The target is a carboxymuconolactone decarboxylase-like domain-containing protein.

Target sequence: MTDTVIHPEIENRPNVFTQAEIGWTPWLEPLVEGDLTERHWAGLVDASRSKSPYFMLLARDPEILQARTKTDKDIFYNVAAGLPRADRELAATAASRTNGCIFCASVHSRFASHHSKRTEDVQRLLDEGTETDLGSRWNALVSASSTLSETPAEFGTADIGKLRDEGLSDLEIADLIHASAFFNWANRLMLSLGEPTPAK

Starting binder sequence: MMSIEELRKRFERLKKKKKKSRKDVTLADFRDVFLYFFVDHYEYARKSKEIDLDEAIEYAKIFNEINEFVFEALREGKISFFKIIKK

Predicted complex (target, then binder):
Amino acid sequence: MTDTVIHPEIENRPNVFTQAEIGWTPWLEPLVEGDLTERHWAGLVDASRSKSPYFMLLARDPEILQARTKTDKDIFYNVAAGLPRADRELAATAASRTNGCIFCASVHSRFASHHSKRTEDVQRLLDEGTETDLGSRWNALVSASSTLSETPAEFGTADIGKLRDEGLSDLEIADLIHASAFFNWANRLMLSLGEPTPAK
Amino acid sequence: MMSIEELRKRFERLKKKKKKSRKDVTLADFRDVFLYFFVDHYEYARKSKEIDLDEAIEYAKIFNEINEFVFEALREGKISFFKIIKK
Repeated sequence: MTDTVIHPEIENRPNVFTQAEIGWTPWLEPLVEGDLTERHWAGLVDASRSKSPYFMLLARDPEILQARTKTDKDIFYNVAAGLPRADRELAATAASRTNGCIFCASVHSRFASHHSKRTEDVQRLLDEGTETDLGSRWNALVSASSTLSETPAEFGTADIGKLRDEGLSDLEIADLIHASAFFNWANRLMLSLGEPTPAK
Repeated sequence: MMSIEELRKRFERLKKKKKKSRKDVTLADFRDVFLYFFVDHYEYARKSKEIDLDEAIEYAKIFNEINEFVFEALREGKISFFKIIKK
């Protein structure tokens, strides 16, 4: 397997943030199923992930793929006594909007809308950006995620204060911080490895 | 569990390694940083319910710095994205 960059021919490249389902294609050659070893399958965790060019690209480093998968599952499905699923998806959406990751924004805005039932407000976040007024609680969540996504991040005690004023516990704030930090990494990974494509 | 200070030391060593050798610095070189702080620190905080928000903020900030360094170096052609494993 080489580190050769590939240059896909893509028509109608997505260039706006959307809640609609879209695809993603790599700029590096992903692994193919016939070449996978036991170590690669362990990294995928779920065999159905071998159908995804994103996961098959990450399978080039199976231990990173496994760690990334464990973290992703914990961020979105381990909601016990912490931030609700809708708010975690909102944080991922806000980070993706800040960083310009159209593919990540597509996925996580759709889940944020589903779990919050606030589809129109999520659309305004995508259309207008992270400074749009979504009400005090969502303003605090979106602002926190956006600020954490900057480099350097100017997140501090004032931002924590706003979150506490909205009733977030320390565990909920930690959940927000970790979701935002994970997507700050995931956005850069996807933006560096490939590009969004139209839905098949 | 690796402390924030140890994480910063490892990041500084990685920055010096890249400058000196131009050898492949890959996402795998950051794997231990990712696992120790992003996964293990977060799991520990949730299990213990002893949340240290200042530490979580510092973790997020240094993680952003690492991400910017790695992906900027990749875009500049200074590192390989994945290790090329040959013989």

All structures and changes in binding described here were predicted by computation, and none was measured.

## Variant 1

Swapping binder arginine 75 to glycine and isoleucine 84 to tyrosine was predicted to be tolerated. Arg75, in helix 3, had only grazed target Ser192, and neither loop residue at 84 made lasting contact, so little was at stake. The starting design remained the parent.

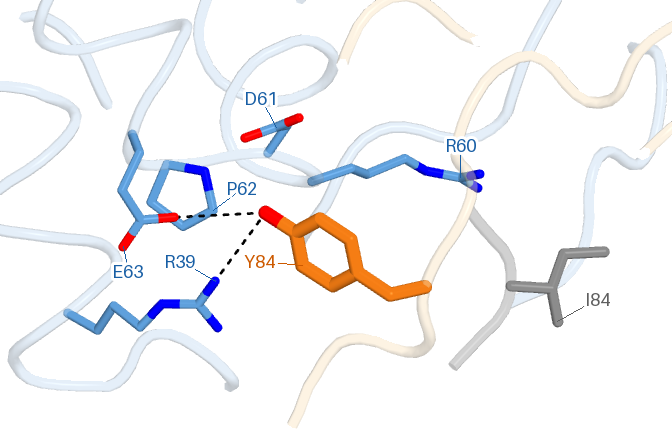
Isoleucine 84 to tyrosine near target Arg60 and Asp61, with the old binder overlaid on the new pose (old side chain gray, new orange, target residues blue). These views use one predicted model apiece and draw its polar contacts as dashes; the text follows the consensus of the predictions, so the two can differ.

## Variant 2

Binder arginine 46 to histidine, with isoleucine 51 to valine, left predicted binding essentially unchanged. In helix 2, His46 lost arginine's hydrogen bonds to the target backbone and replaced its salt bridge to target Asp175 with a hydrogen bond. The loop's Val51 kept target Asp170 and Leu171 and added Ala174. The parent stayed.

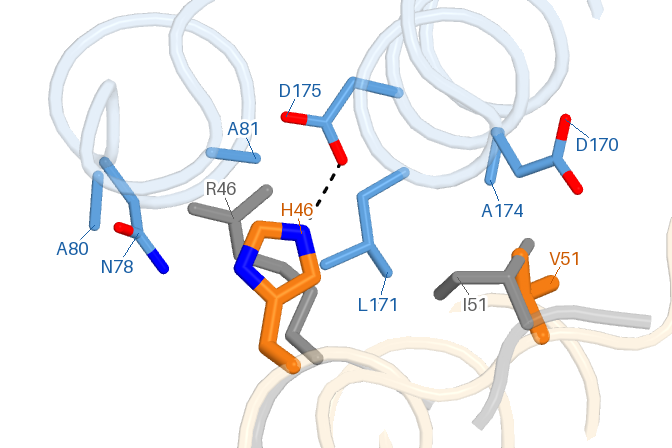
Arginine 46 to histidine and isoleucine 51 to valine, with target Asn78, Leu171 and Asp175.

## Variant 3

Changing binder leucine 53 to tryptophan and phenylalanine 82 to glutamine was predicted to impair binding. Trp53, in helix 3, retained leucine's contacts around target Ile160 and Ile173 and also reached Ile177. The polar Gln82, however, left target Leu28, Leu57 and Arg60. Losing that loop's hydrophobic contact was a plausible cause, though tryptophan's bulk could have contributed. Neither swap was kept.

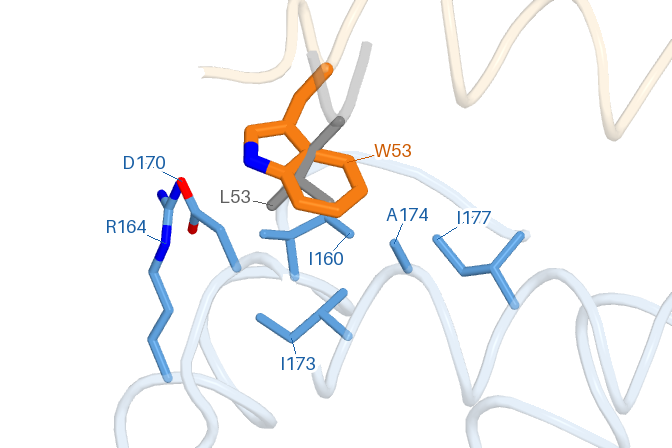
Leucine 53 to tryptophan among target Ile160, Ile173 and Ile177.

## Variant 4

Two swaps in binder helix 2, tyrosine 42 to phenylalanine and alanine 45 to glycine, were predicted to improve binding. Tyr42 had touched target Asp74 and His178 and hydrogen-bonded to Asp175. Lacking the hydroxyl, Phe42 lay against target Thr71, His178 and Ala181, perhaps a better setting for a nonpolar ring. Position 45 made no steady contact, but an indirect effect remained possible. This variant became the parent.

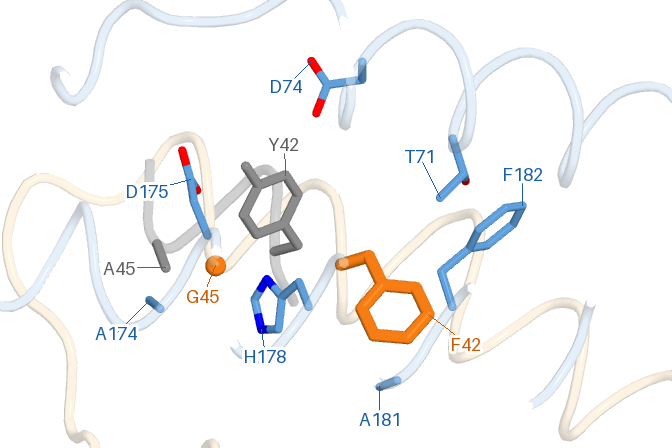
Tyrosine 42 to phenylalanine and alanine 45 to glycine, with target Thr71, Asp175, His178 and Ala181.

## Variant 5

Binder alanine 56 to isoleucine and isoleucine 84 to lysine were together predicted to be neutral. Ile56, in helix 3, firmed up a faint contact with target Ile177, while Lys84 gave up the contact with target Arg60 that isoleucine made in this parent. These changes may have been minor or offsetting, and neither was adopted.

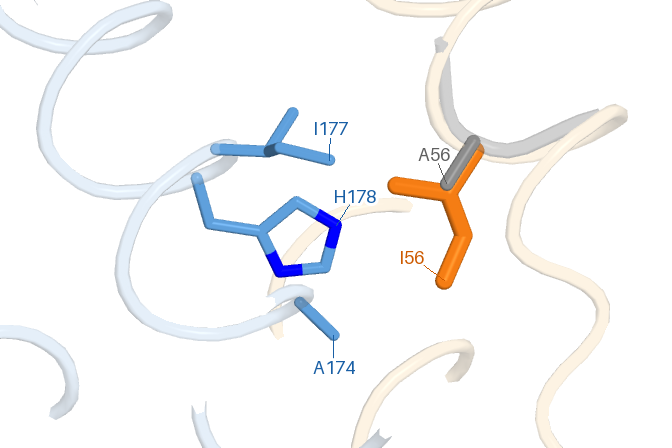
Alanine 56 to isoleucine beside target Ile177.

## Variant 6

Returning binder phenylalanine 42 to tyrosine while swapping serine 80 to valine was predicted to be damaging. The ring left target Thr71 and Ala181 for Asp74, and Val80 lost the loop's hydrogen bond to target Asp3. This supported a preference for phenylalanine at 42, although the second swap prevented a clean test. The parent was retained.

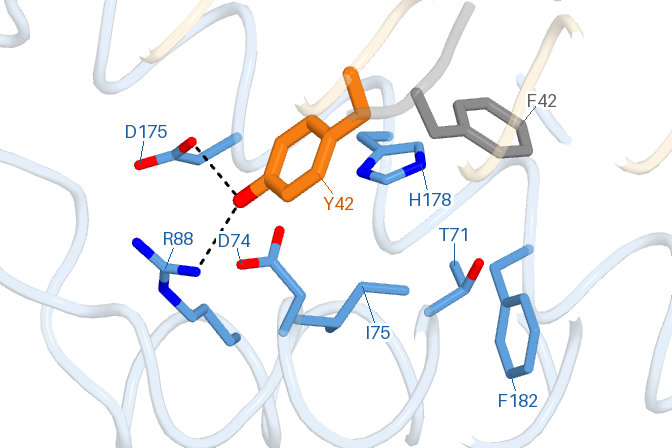
Phenylalanine 42 to tyrosine near target Thr71, Asp74 and His178.

## Variant 7

With binder arginine 46 to leucine and phenylalanine 71 to tryptophan, binding was predicted to be severely impaired. The uncharged Leu46 lost this parent's salt bridge to target Asp74. Phe71, in helix 3, had nestled among target Trp185, Arg188, Leu189 and Ser192, whereas Trp71 held only Arg188, and the binder shifted. The larger ring probably fitted poorly. Both swaps were dropped.

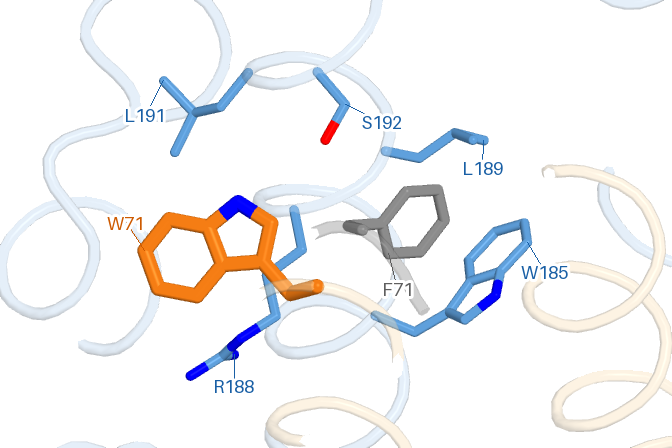
Phenylalanine 71 to tryptophan beside target Trp185, Arg188 and Leu189.

## Variant 8

Swapping binder phenylalanine 34 to methionine and phenylalanine 71 to methionine was predicted to be highly damaging. Met34, in helix 2, kept target Trp185 and added Ile64, but Met71 retained only target Arg188. Since a flexible chain lost the same contacts as a larger ring, the site appeared to favor phenylalanine's particular shape. The parent stood.

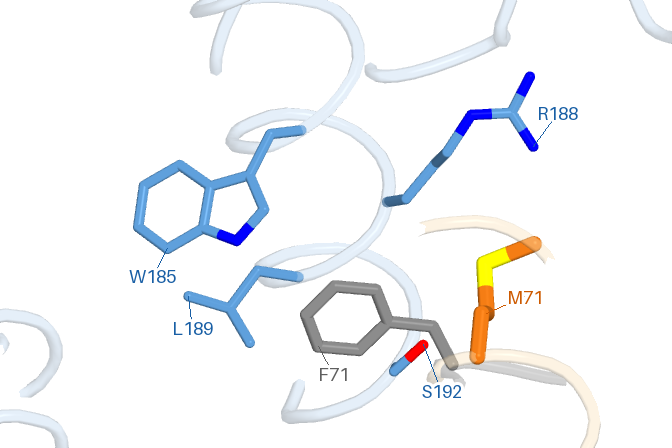
Phenylalanine 71 to methionine near target Trp185, Arg188 and Leu189.

## Variant 9

The pairing of binder phenylalanine 38 to leucine with phenylalanine 82 to tryptophan was predicted to impair binding. Leu38, in helix 2, touched the same target residues as before, including Thr71, Phe182 and Trp185. Trp82 kept target Arg60 and gained a backbone hydrogen bond to Asp3. These contacts did not explain the decline, and the variant was set aside.

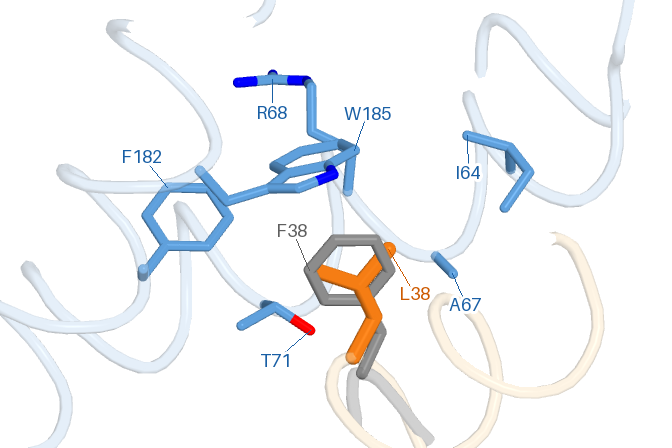
Phenylalanine 38 to leucine among target Thr71, Phe182 and Trp185.

## Variant 10

Binder leucine 35 to valine, combined with glutamate 68 to glutamine, was predicted to impair binding sharply. In helix 2, the shorter Val35 touched target Ala67 instead of Ile64. In helix 3, Gln68 hydrogen-bonded to target Arg188 instead of Thr151. Binder Phe42 also lost target Thr71 and Ala181, suggesting a wider disturbance that could not be assigned to either swap. Neither was carried forward.

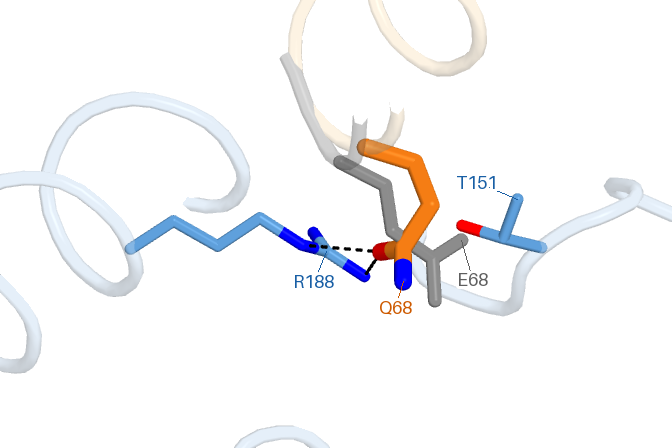
Glutamate 68 to glutamine with target Thr151 and Arg188.

## Variant 11

In binder helix 3, alanine 56 to glycine and asparagine 64 to histidine were predicted to be damaging. Position 56 still only brushed target Ile177. His64 preserved hydrogen bonds to target Thr151 and the Glu150 backbone but lost asparagine's contacts with Asn184 and Arg188. The ring may have suited this polar site less well, or glycine may have loosened the helix. The parent was unchanged.

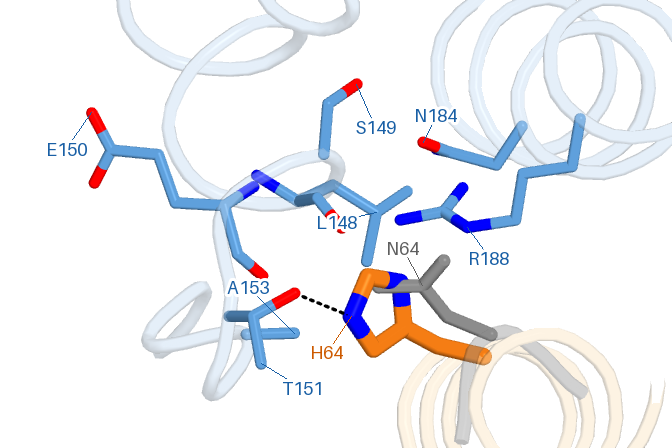
Asparagine 64 to histidine near target Glu150, Thr151, Asn184 and Arg188.

## Variant 12

A large impairment of binding was predicted for binder phenylalanine 38 to tyrosine with phenylalanine 42 to isoleucine. Tyr38 lost target Ala67, Arg68 and Trp185 while gaining Ala181, and Ile42 held only target His178. Adding a hydroxyl to one ring and replacing its neighbor with a branched chain seemingly disrupted their joint fit. Both swaps were discarded.

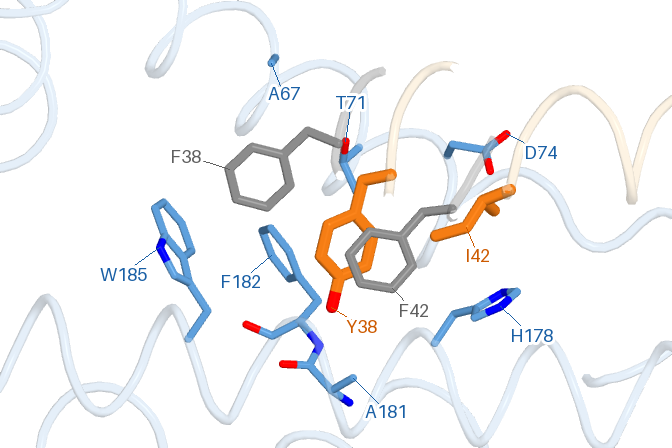
Phenylalanine 38 to tyrosine and phenylalanine 42 to isoleucine, with target Thr71, His178 and Phe182.

## Variant 13

Changing binder leucine 53 to glutamine and phenylalanine 63 to histidine was predicted to be severely damaging. The complex could not be modelled reliably, so the new contacts were unknown. In the parent, Leu53 had covered target Ile160, Ile173 and Ala174, and Phe63, also in helix 3, had met target Ala181 and Trp185. Polar side chains presumably suited these hydrophobic surfaces poorly. The parent remained.

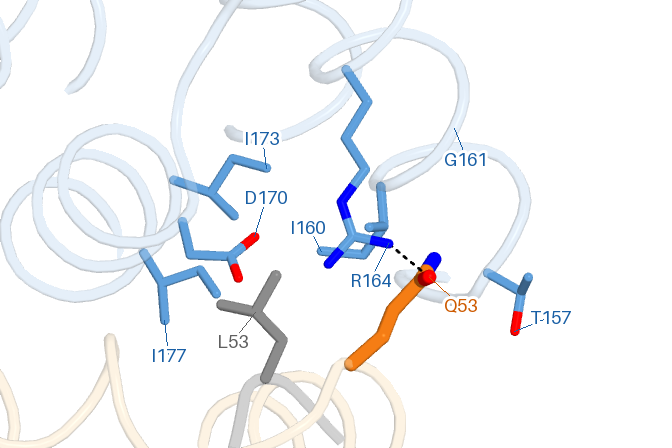
Leucine 53 to glutamine near target Ile160 and Ile173, in an uncertain pose.

## Variant 14

Swapping binder glutamate 68 to lysine and arginine 75 to lysine was predicted to be advantageous. Lys68 gave up a hydrogen bond to target Thr151 but lay along both Thr151 and Arg188. Lys75 kept target Ser192 and added Trp27. Charge attraction could not explain lysine beside arginine, so contact through the lysines' long hydrocarbon stems was a likelier reason, with the credit unresolved between them. This variant became the parent.

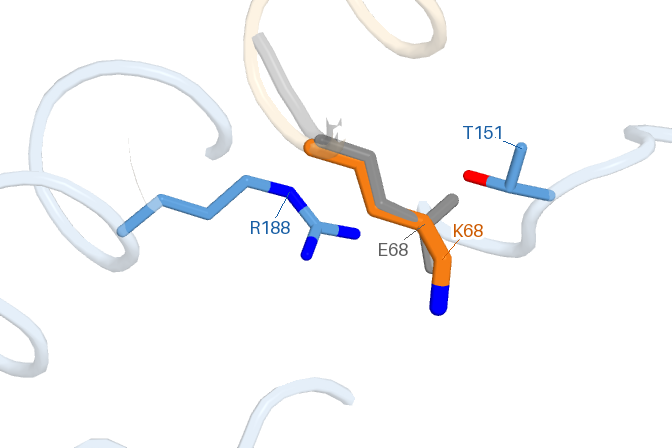
Glutamate 68 to lysine alongside target Thr151 and Arg188.

## Variant 15

Binder glutamate 43 to proline and arginine 46 to lysine were predicted to be tolerated. In helix 2, Pro43 skimmed target Thr71 and Asp74, where glutamate had made no steady contact. Lys46 lost arginine's links to target Asp74 and Asn78 but kept the salt bridge to Asp175, which may have sufficed. The parent was kept.

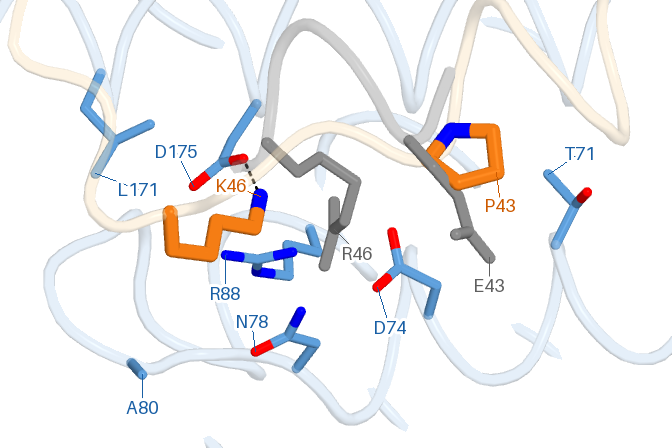
Arginine 46 to lysine and glutamate 43 to proline near target Asp74 and Asp175, with the old binder overlaid on the new pose.

## What the predictions favored

Variant 14 was the best design, predicted to bind far better than the start, with a confidently modelled interface. It carried tyrosine 42 to phenylalanine, alanine 45 to glycine, glutamate 68 to lysine and arginine 75 to lysine.

Final binder sequence: MMSIEELRKRFERLKKKKKKSRKDVTLADFRDVFLYFFVDHFEYGRKSKEIDLDEAIEYAKIFNEINKFVFEALKEGKISFFKIIKK

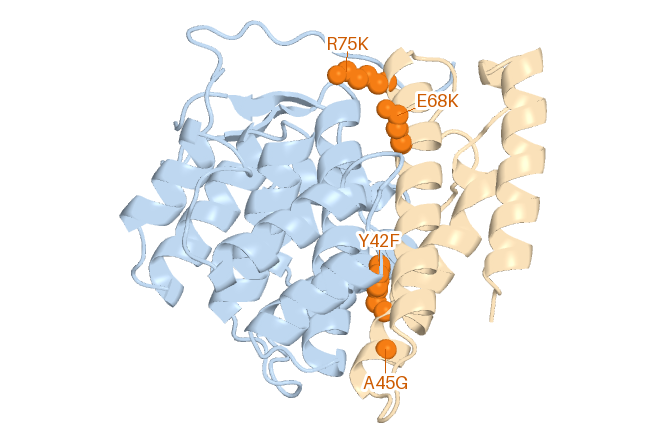
The final complex, with the target pale blue, the binder pale orange and side chains differing from the start as orange spheres.

Because swaps came in pairs, preferences at single positions remained inferences. The predictions favored a hydrophobic binder face: Phe38 and Phe42 against target Thr71, His178 and Phe182; Phe63 and Phe71 around target Trp185; Leu53 against target Ile160 and Ile173; and Phe82 against target Leu28 and Leu57. Leu35 was also best retained.

Around that face, they favored a side chain at binder position 46 able to bond with target Asp175, asparagine at 64, and lysines at 68 and 75. Binder positions 43 and 84 appeared permissive. The changes to avoid were polar groups on the hydrophobic face and reshaping of its phenylalanines, especially at 71, where both a larger ring and a flexible chain accompanied large predicted losses.